A nanobody against a molybdopterin oxidoreductase

The target was a molybdopterin oxidoreductase from Hyphomicrobiales, possibly a single domain of it.

Target sequence: MMARVIHAIQCIGCPIGCGGEVAVEDGVVAAMTGFTCNKGLAYAAEEVVAPKRMVTTTVRVSGGGLPLLPVVSATPVPKERIFDCLSLLRGVAVEAPVAEGAIIVADALGLGVDFRAARDISLAQ

Starting nanobody, numbered sequentially along its chain: QVQLVESGGGLVQVGGSLRLSCVVSGSFSSNAIMGWYRQAPGKRREMVADITWNGGAFYAGSVKGRFTISRDNAKKTSYLQMNNVKPEDTGVYYCRLTGPPSYWGQGTQVTVSS

Structure prediction before any mutation:
């Protein structure tokens, strides 16, 4: 007999914002209640099995008008790998100039997730 | 222009050890991330380890505690020390220089026999 865990989930996939419960057994969705649309069902199932989050942080910049560059993940990062990504980016440095949207780290840790510059940084005067 | 050459692959018995080397030639940023990835037959290439220029090391869960990545920035070389190898470690091991763009080596075969 395997333990059944109930998760309360609020959908963010549409303006209605429906909420419900997802039952999980052995890492698999066993039941879902309370959701009113396919977007809510899909969101809830993914959230409990494979939660992911967008990640933002900063990296060091040399030669720029600012010493730190904000970066953002282009796609969500698996929740269990977020700390690894933050730690990785602490060891990354770039040289100015940097254009907004430029890829700073491609396919971080093999996750299929790029990190991009969130702003321009020009050369220092 | 940037080339990566792996060496040190071969046959190793279960529980044994093997050390892979990757020498990078050409012009690249010393801040680049060096890494090792592997591909077993019929599977996608997966991350094994990455190391930042200042020595921060990151591992796949399946190799943590058994493998160690290191780098020698003066020699433009990364190393993967594989200890206590298991049959599931069998595959082609590729070194990677992460950037935009990423550069890859040709791969070196590691085969774990019982």
């Amino acid at each position: 007999m395997m333990a059944r865990v109930i998760h309360a989930i609020q959908c963010i996939g549409c303006p209605i914002g429906c909420g419900g419960e997802v039952a999980v057994e052995d890492g698999v969705v066993a039941a879902m209640t309370g959701f009113t649309c396919n977007k809510g069902l899909a969101y809830a199932a993914e959230e409990v099995v494979a939660p992911k989050r967008m990640v933002t942080t900063t990296v060091r910049v040399s030669g720029g008008g600012l010493p730190l560059l904000p970066v953002v993940s282009a796609t969500p990062v698996p929740k269990e790998r977020i700390f690894d990504c933050l730690s990785l980016l602490r060891g990354v440095a770039v040289e100015a100039p940097v254009a907004e949207g430029a890829i700073i780290v491609a396919d971080a840790l093999g996750l299929g997730v790029d990190f991009r510059a969130a702003r321009d940084i020009s050369l220092a005067q | 222009q940037v080339q990566l050459v792996e060496s040190g692959g071969g046959l190793v018995q279960v529980g044994g050890s093997l050390r892979l080397s990757c020498v990078v030639s050409g012009s690249f940023s010393s801040n680049a991330i060096m890494g090792w990835y592997r591909q077993a037959p019929g599977k996608r290439r997966e991350m094994v380890a990455d190391i930042t220029w200042n020595g921060g090391a990151f591992y796949a869960g399946s190799v943590k505690g058994r493998f160690t990545i290191s780098r020698d920035n003066a020699k433009k070389t990364s190393y993967l020390q594989m200890n206590n190898v298991k049959p599931e470690d069998t595959g082609v091991y590729y070194c990677r220089l992460t950037g935009p763009p990423s550069y890859w080596g040709q791969g070196t075969q590691v085969t774990v026999s019982s």

All structures and binding effects described here were predicted by computation, and none was measured experimentally.

The first step combined N31Y in the nanobody's CDR1 with G99L in CDR3 and was predicted to be severely damaging. N31 had rested against target A93, and G99 had grazed target A106. The variant could not be docked reliably, so neither enlargement could be singled out, and the starting sequence remained the working design.

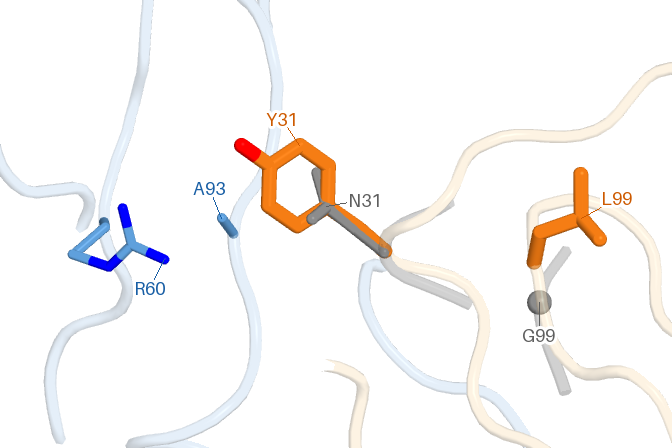
N31Y and G99L overlaid on the earlier pose near target R60 and A93, with old side chains gray, new ones orange and target residues blue. The close-ups each come from a single predicted structure, whose polar contacts are dashed; the discussion ignores those that don't recur across predictions.

P100F, in CDR3, was predicted to be damaging and was dropped. Both proline and phenylalanine lay against target I103, so the larger ring found no new partner. Losing proline's restraint on the loop may have mattered.

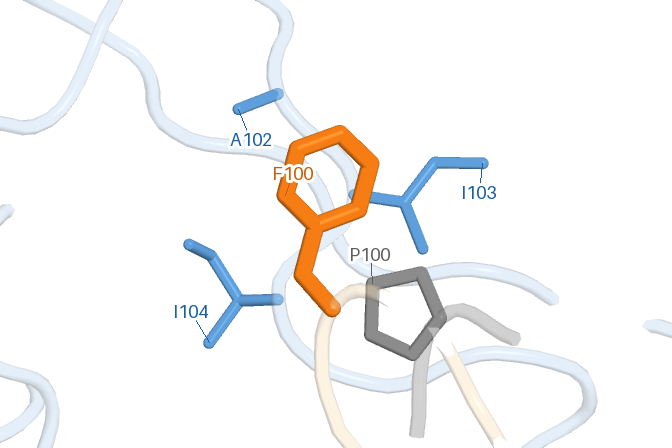
P100F beside target A102, I103 and I104.

For D50T with Y59W, both in CDR2, the prediction was severe damage. D50 had leaned on target L109, whereas Y59 had only skirted target R81. No dependable complex emerged to show which substitution was responsible, and neither was kept.

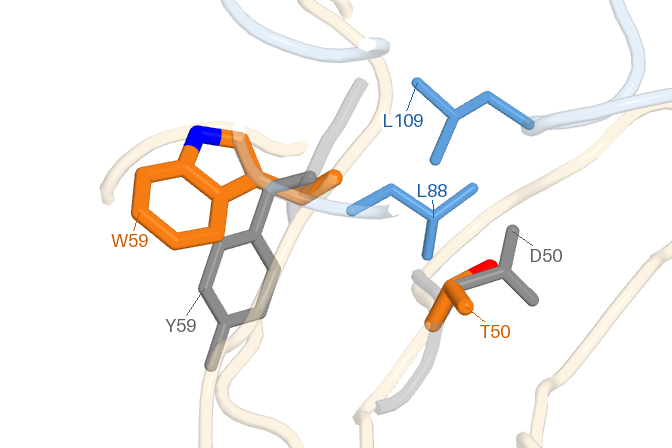
D50T and Y59W with target L88 and L109.

The CDR3 pair T98D and P100G was also predicted to be damaging. Where T98 had brushed target V105 and A106, aspartate packed against both and formed a hydrogen bond to the A106 backbone. However, G100 gave up proline's close contact with target I103, and nanobody F58 lost target D84. Reduced packing and a more flexible loop may have outweighed the new bond, and the pair was discarded.

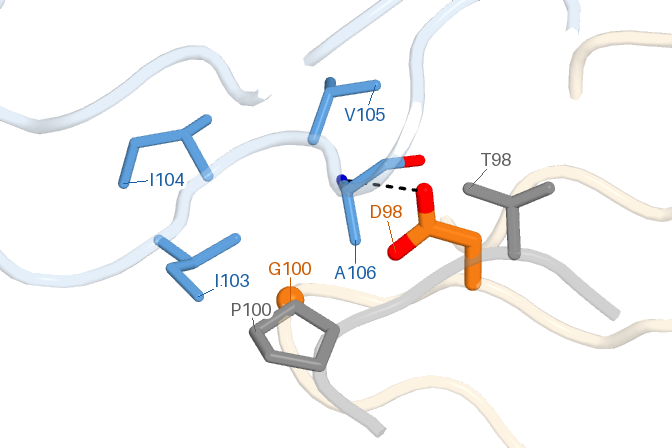
T98D and P100G along target I103 to A106.

Combining T52V in CDR2 with G99E gave a damaging prediction, leaving the working design unchanged. Valine preserved threonine's contact with target G91 and added target L88, a reasonable hydrophobic match. Glutamate lost glycine's faint contact with target A106 and found no stable partner. It was the more plausible liability, although the two were not tested separately.

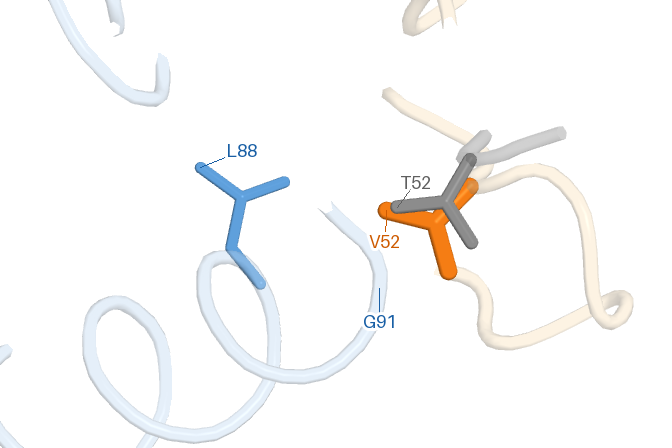
T52V beside target L88 and G91.

N31W with the CDR2 substitution W53S was predicted to be advantageous. W31 kept the contact with target A93 and extended to target R60, whose long side chain offers a surface for an aromatic ring. S53 surrendered tryptophan's hydrogen bond to the backbone of target G91 and stayed only loosely in touch. That bond was apparently dispensable, though the gain could not be assigned to either substitution alone. Both entered the working design.

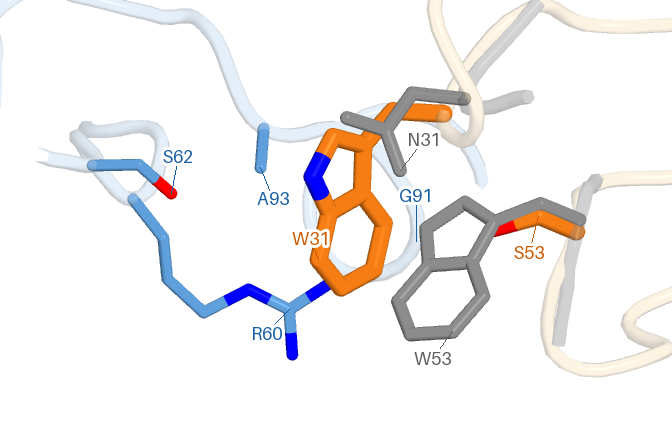
N31W and W53S with target R60, S62, G91 and A93.

I33L, in CDR1, was predicted to be severely damaging and was rejected. Isoleucine had nestled against target L88, V92 and V105, but with leucine no credible binding arrangement was found. The two residues are isomers that branch at different carbons, so this hydrophobic patch seemed to select for shape.

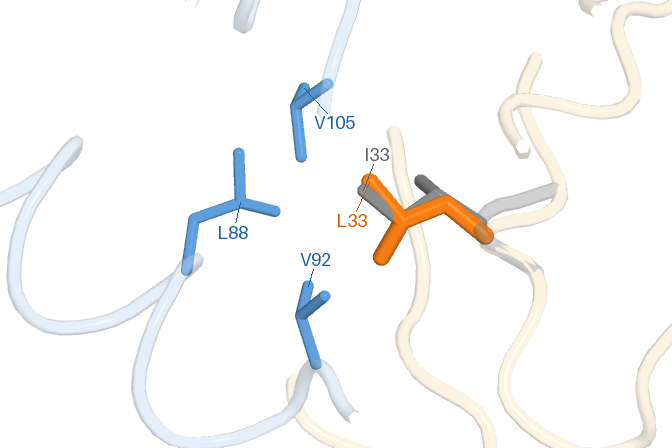
I33L among target L88, V92 and V105.

Introducing R96K and G99D together in CDR3 brought a prediction of severe damage, and neither was retained. R96 had donated hydrogen bonds to the backbone of target A106 and D107, with G99 lying near A106. The variant's placement was uncertain. Lysine keeps the charge but lacks arginine's broad array of donors, and the aspartate could also have been unwelcome near the acidic D107.

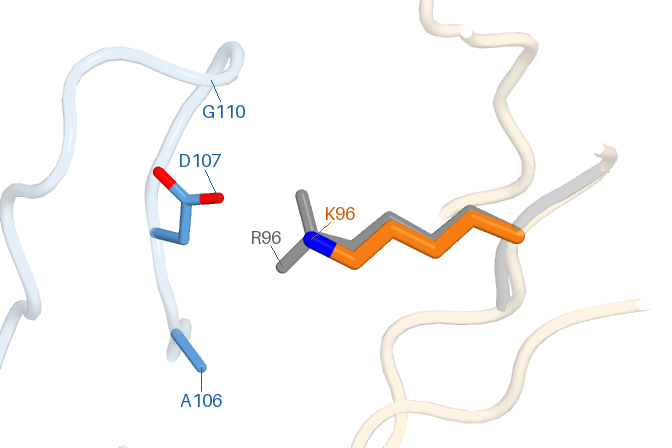
R96K overlaid on the earlier pose by target A106, D107 and G110.

R96M on its own was predicted to be severely damaging and was set aside. Methionine is long and flexible, but its uncharged side chain cannot donate the bonds that arginine made to target A106 and D107. The absence of a reliable complex suggested that these polar interactions anchored the nanobody.

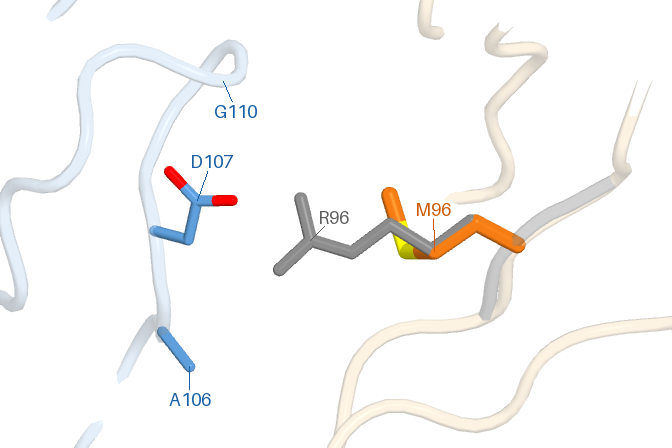
R96M overlaid on the earlier pose by target A106, D107 and G110.

The next step paired I33T with R96A, for which severe damage was predicted. It put a smaller, polar residue against target L88, V92 and V105 and removed the side chain bonded to target A106 and D107. Either loss could have explained the failure to dock convincingly, and the working design stood.

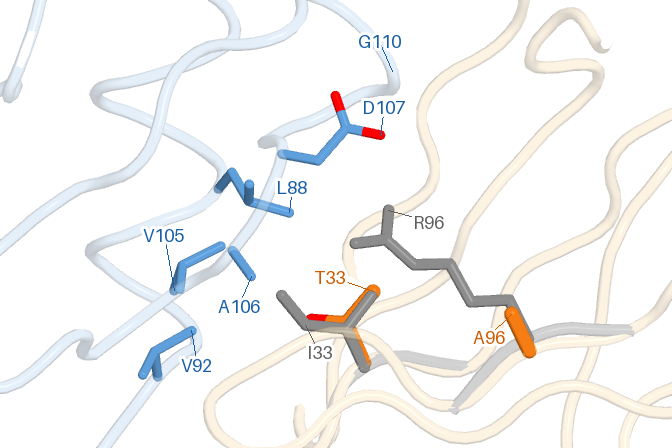
I33T and R96A overlaid on the earlier pose near target L88, V92 and V105 to D107.

I33V was predicted to be severely damaging as well, and was not adopted. Valine still touched target L88 but no longer reached V92 or V105. It shares isoleucine's branching and is one carbon shorter, so reach appeared to matter as well as shape.

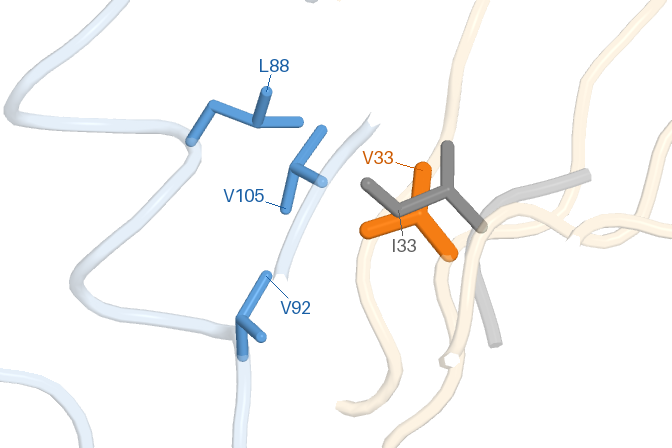
I33V with target L88, V92 and V105.

F58L in CDR2, together with R96S, drew a severely damaging prediction. The F58 ring had spread across target D84, S87, L88 and L109, a surface leucine would probably cover less fully. Serine was likely too short to replace arginine's bonds to target A106 and D107. With no trustworthy structure, the effects could not be separated, and both were dropped.

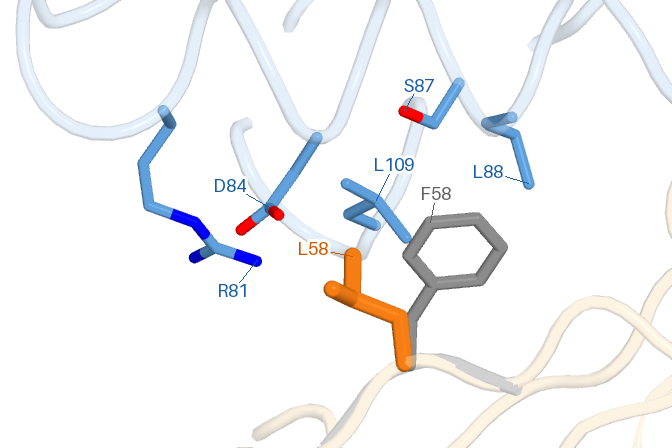
F58L overlaid on the earlier pose near target D84, S87, L88 and L109.

With I33W, the predicted effect was severely damaging, and isoleucine stayed. No well-defined complex was obtained. The bulky indole probably could not fit where I33 had met target L88, V92 and V105, consistent with a site intolerant of larger, smaller and differently branched residues.

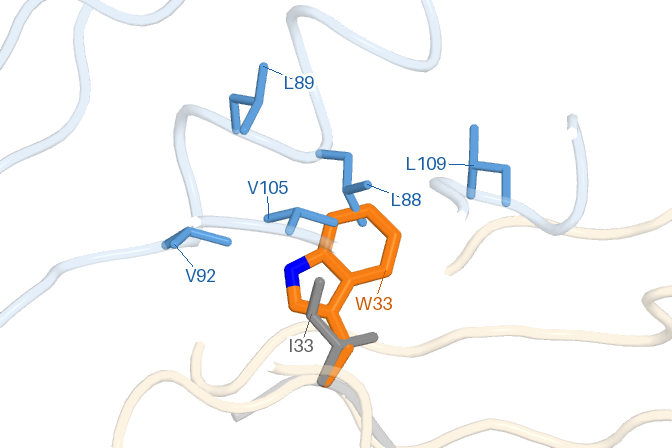
I33W overlaid on the earlier pose near target L88, V92, V105 and L109.

S53T with F58Y was predicted to be severely damaging, and the pair was abandoned. S53 had only grazed target G91, while F58 had covered target D84, S87, L88 and L109. Tyrosine's hydroxyl may have been hard to accommodate there, but the variant gave no reliable structure and threonine could not be excluded as the cause.

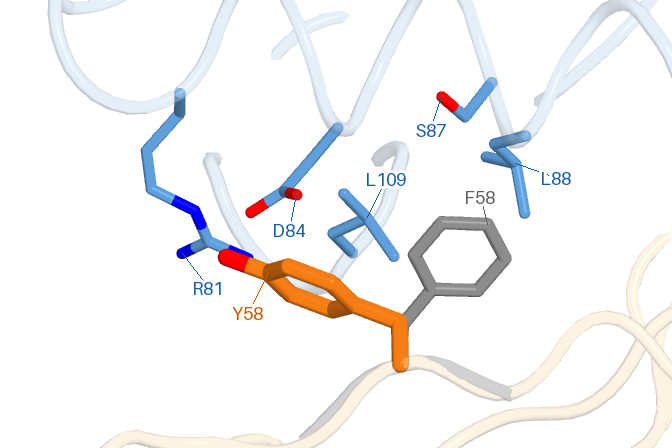
F58Y overlaid on the earlier pose near target D84, S87, L88 and L109.

For W31K and R96L, the calculation indicated severe damage, with no settled docking, and neither was kept. Lysine replaced the ring on target R60 and A93 with a positive charge that R60 might repel. Leucine could not supply the hydrogen bonds to target A106 and D107, a loss that might alone have sufficed, judging from R96M.

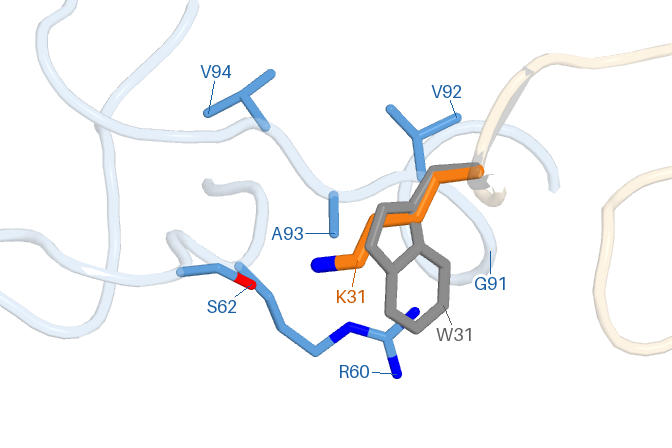
W31K overlaid on the earlier pose near target R60, V92 and A93.

The CDR3 substitutions P100S and S102F were together predicted to be damaging. F102 pressed against target A106, which serine had barely reached, and nanobody W31 gained target V92 and V94. S100, however, lost proline's contact with target I103. Every variant lacking P100 had now fared worse, suggesting a role for its ring, and the working design kept it.

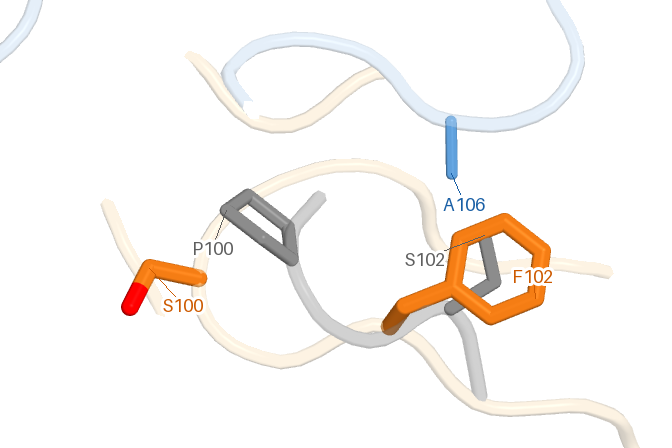
P100S and S102F near target A106, with the old binder overlaid on the new pose.

D50M combined with F58A was predicted to be severely damaging and was discarded. Both original residues had touched target L109, and F58 had also covered target D84, S87 and L88. Methionine might suit a leucine neighbor, but alanine removed the whole ring. The variant could not be placed dependably, leaving their separate effects unknown.

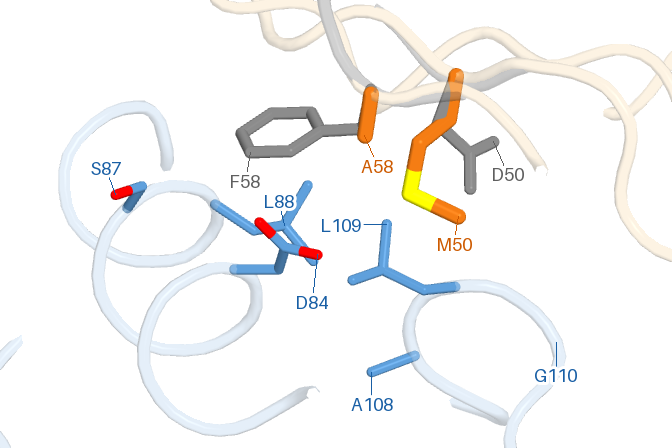
F58A and D50M overlaid on the earlier pose near target D84, S87, L88 and L109.

P101V, in CDR3, was predicted to be advantageous and joined the working design. Proline had made no lasting contact, and valine only brushed target A106. The larger changes lay elsewhere: nanobody W31 gained packing on target V92 and V105 and a hydrogen bond to the A93 backbone, while nanobody I33 lost V92 and V105 and T52 lost G91. The benefit was therefore probably indirect, perhaps arising as a less constrained loop let the nanobody resettle.

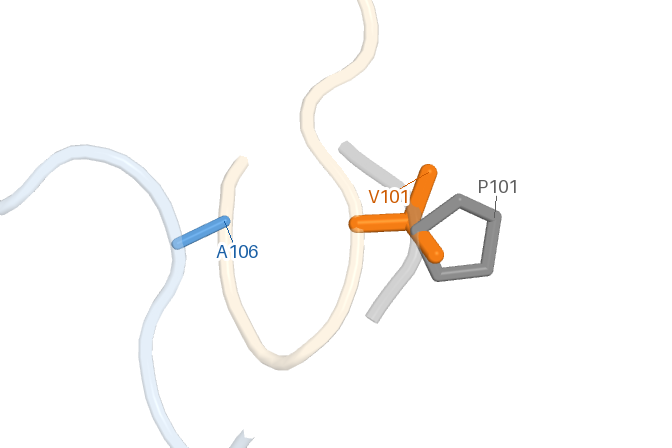
P101V beside target A106.

W31Y with S102Q was predicted to be advantageous, and both were retained. Like tryptophan, Y31 lay along target V92, A93 and V94, but it exchanged V105 for I104, and its hydrogen bond went to the backbone of I104 instead of A93. Q102 packed against target D107, whereas serine had only skimmed A106. Nanobody I33 regained target V105 and T52 regained G91, although F58 lost D84 and R96 lost its bond to A106 and some packing on D107. Neither substitution could be credited alone. Tyrosine's fit here cast suspicion on G99L in the first step, though the surrounding sequence had since changed.

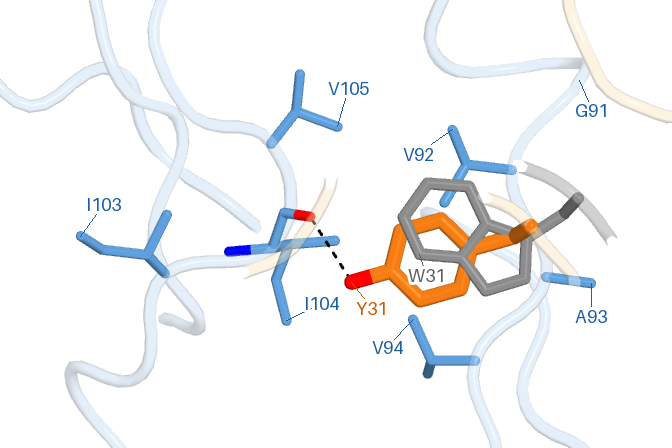
W31Y among target V92, A93, V94 and I104.

This design was the best overall, carrying N31Y, W53S, P101V and S102Q. It was predicted to bind far better than the start, with a confidently modelled interface.

Final sequence: QVQLVESGGGLVQVGGSLRLSCVVSGSFSSYAIMGWYRQAPGKRREMVADITSNGGAFYAGSVKGRFTISRDNAKKTSYLQMNNVKPEDTGVYYCRLTGPVQYWGQGTQVTVSS

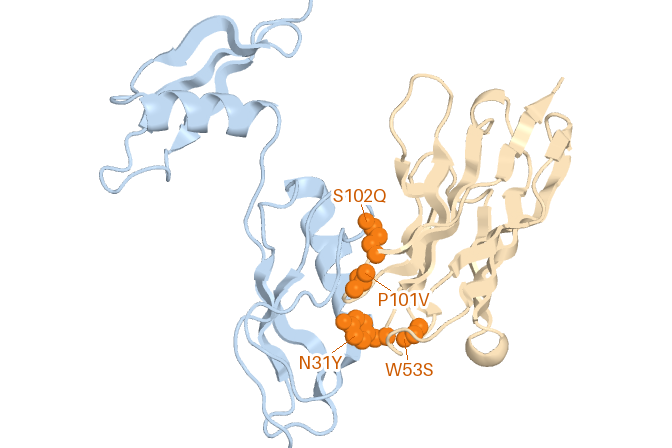
The final complex, with the target pale blue, the nanobody pale orange and side chains differing from the start as orange spheres.

The predictions favored a binder that fitted the target's hydrophobic surface closely and bonded to its exposed backbone. They preferred an aromatic residue at nanobody position 31, with tyrosine spanning target V92 to V94 and bonding to I104. Position 33 called for isoleucine against target L88 and V105, and position 96 for arginine, which made a backbone hydrogen bond and a salt bridge with target D107. Nanobody F58 covered target S87, L88 and L109, with M47, D50 and Y37 also meeting L109, Y37 bonding to the G110 backbone and T52 resting on G91. In CDR3, T98 and the backbone of G99 bonded to target A106, and Q102 lay against D107.

The predictions argued most clearly against resizing or reshaping I33, removing the hydrogen-bond donors of R96 and replacing P100. Substitutions at D50, F58 and G99 also fared poorly, though only in combinations. An added local contact was no guarantee of better predicted binding when an established one was lost.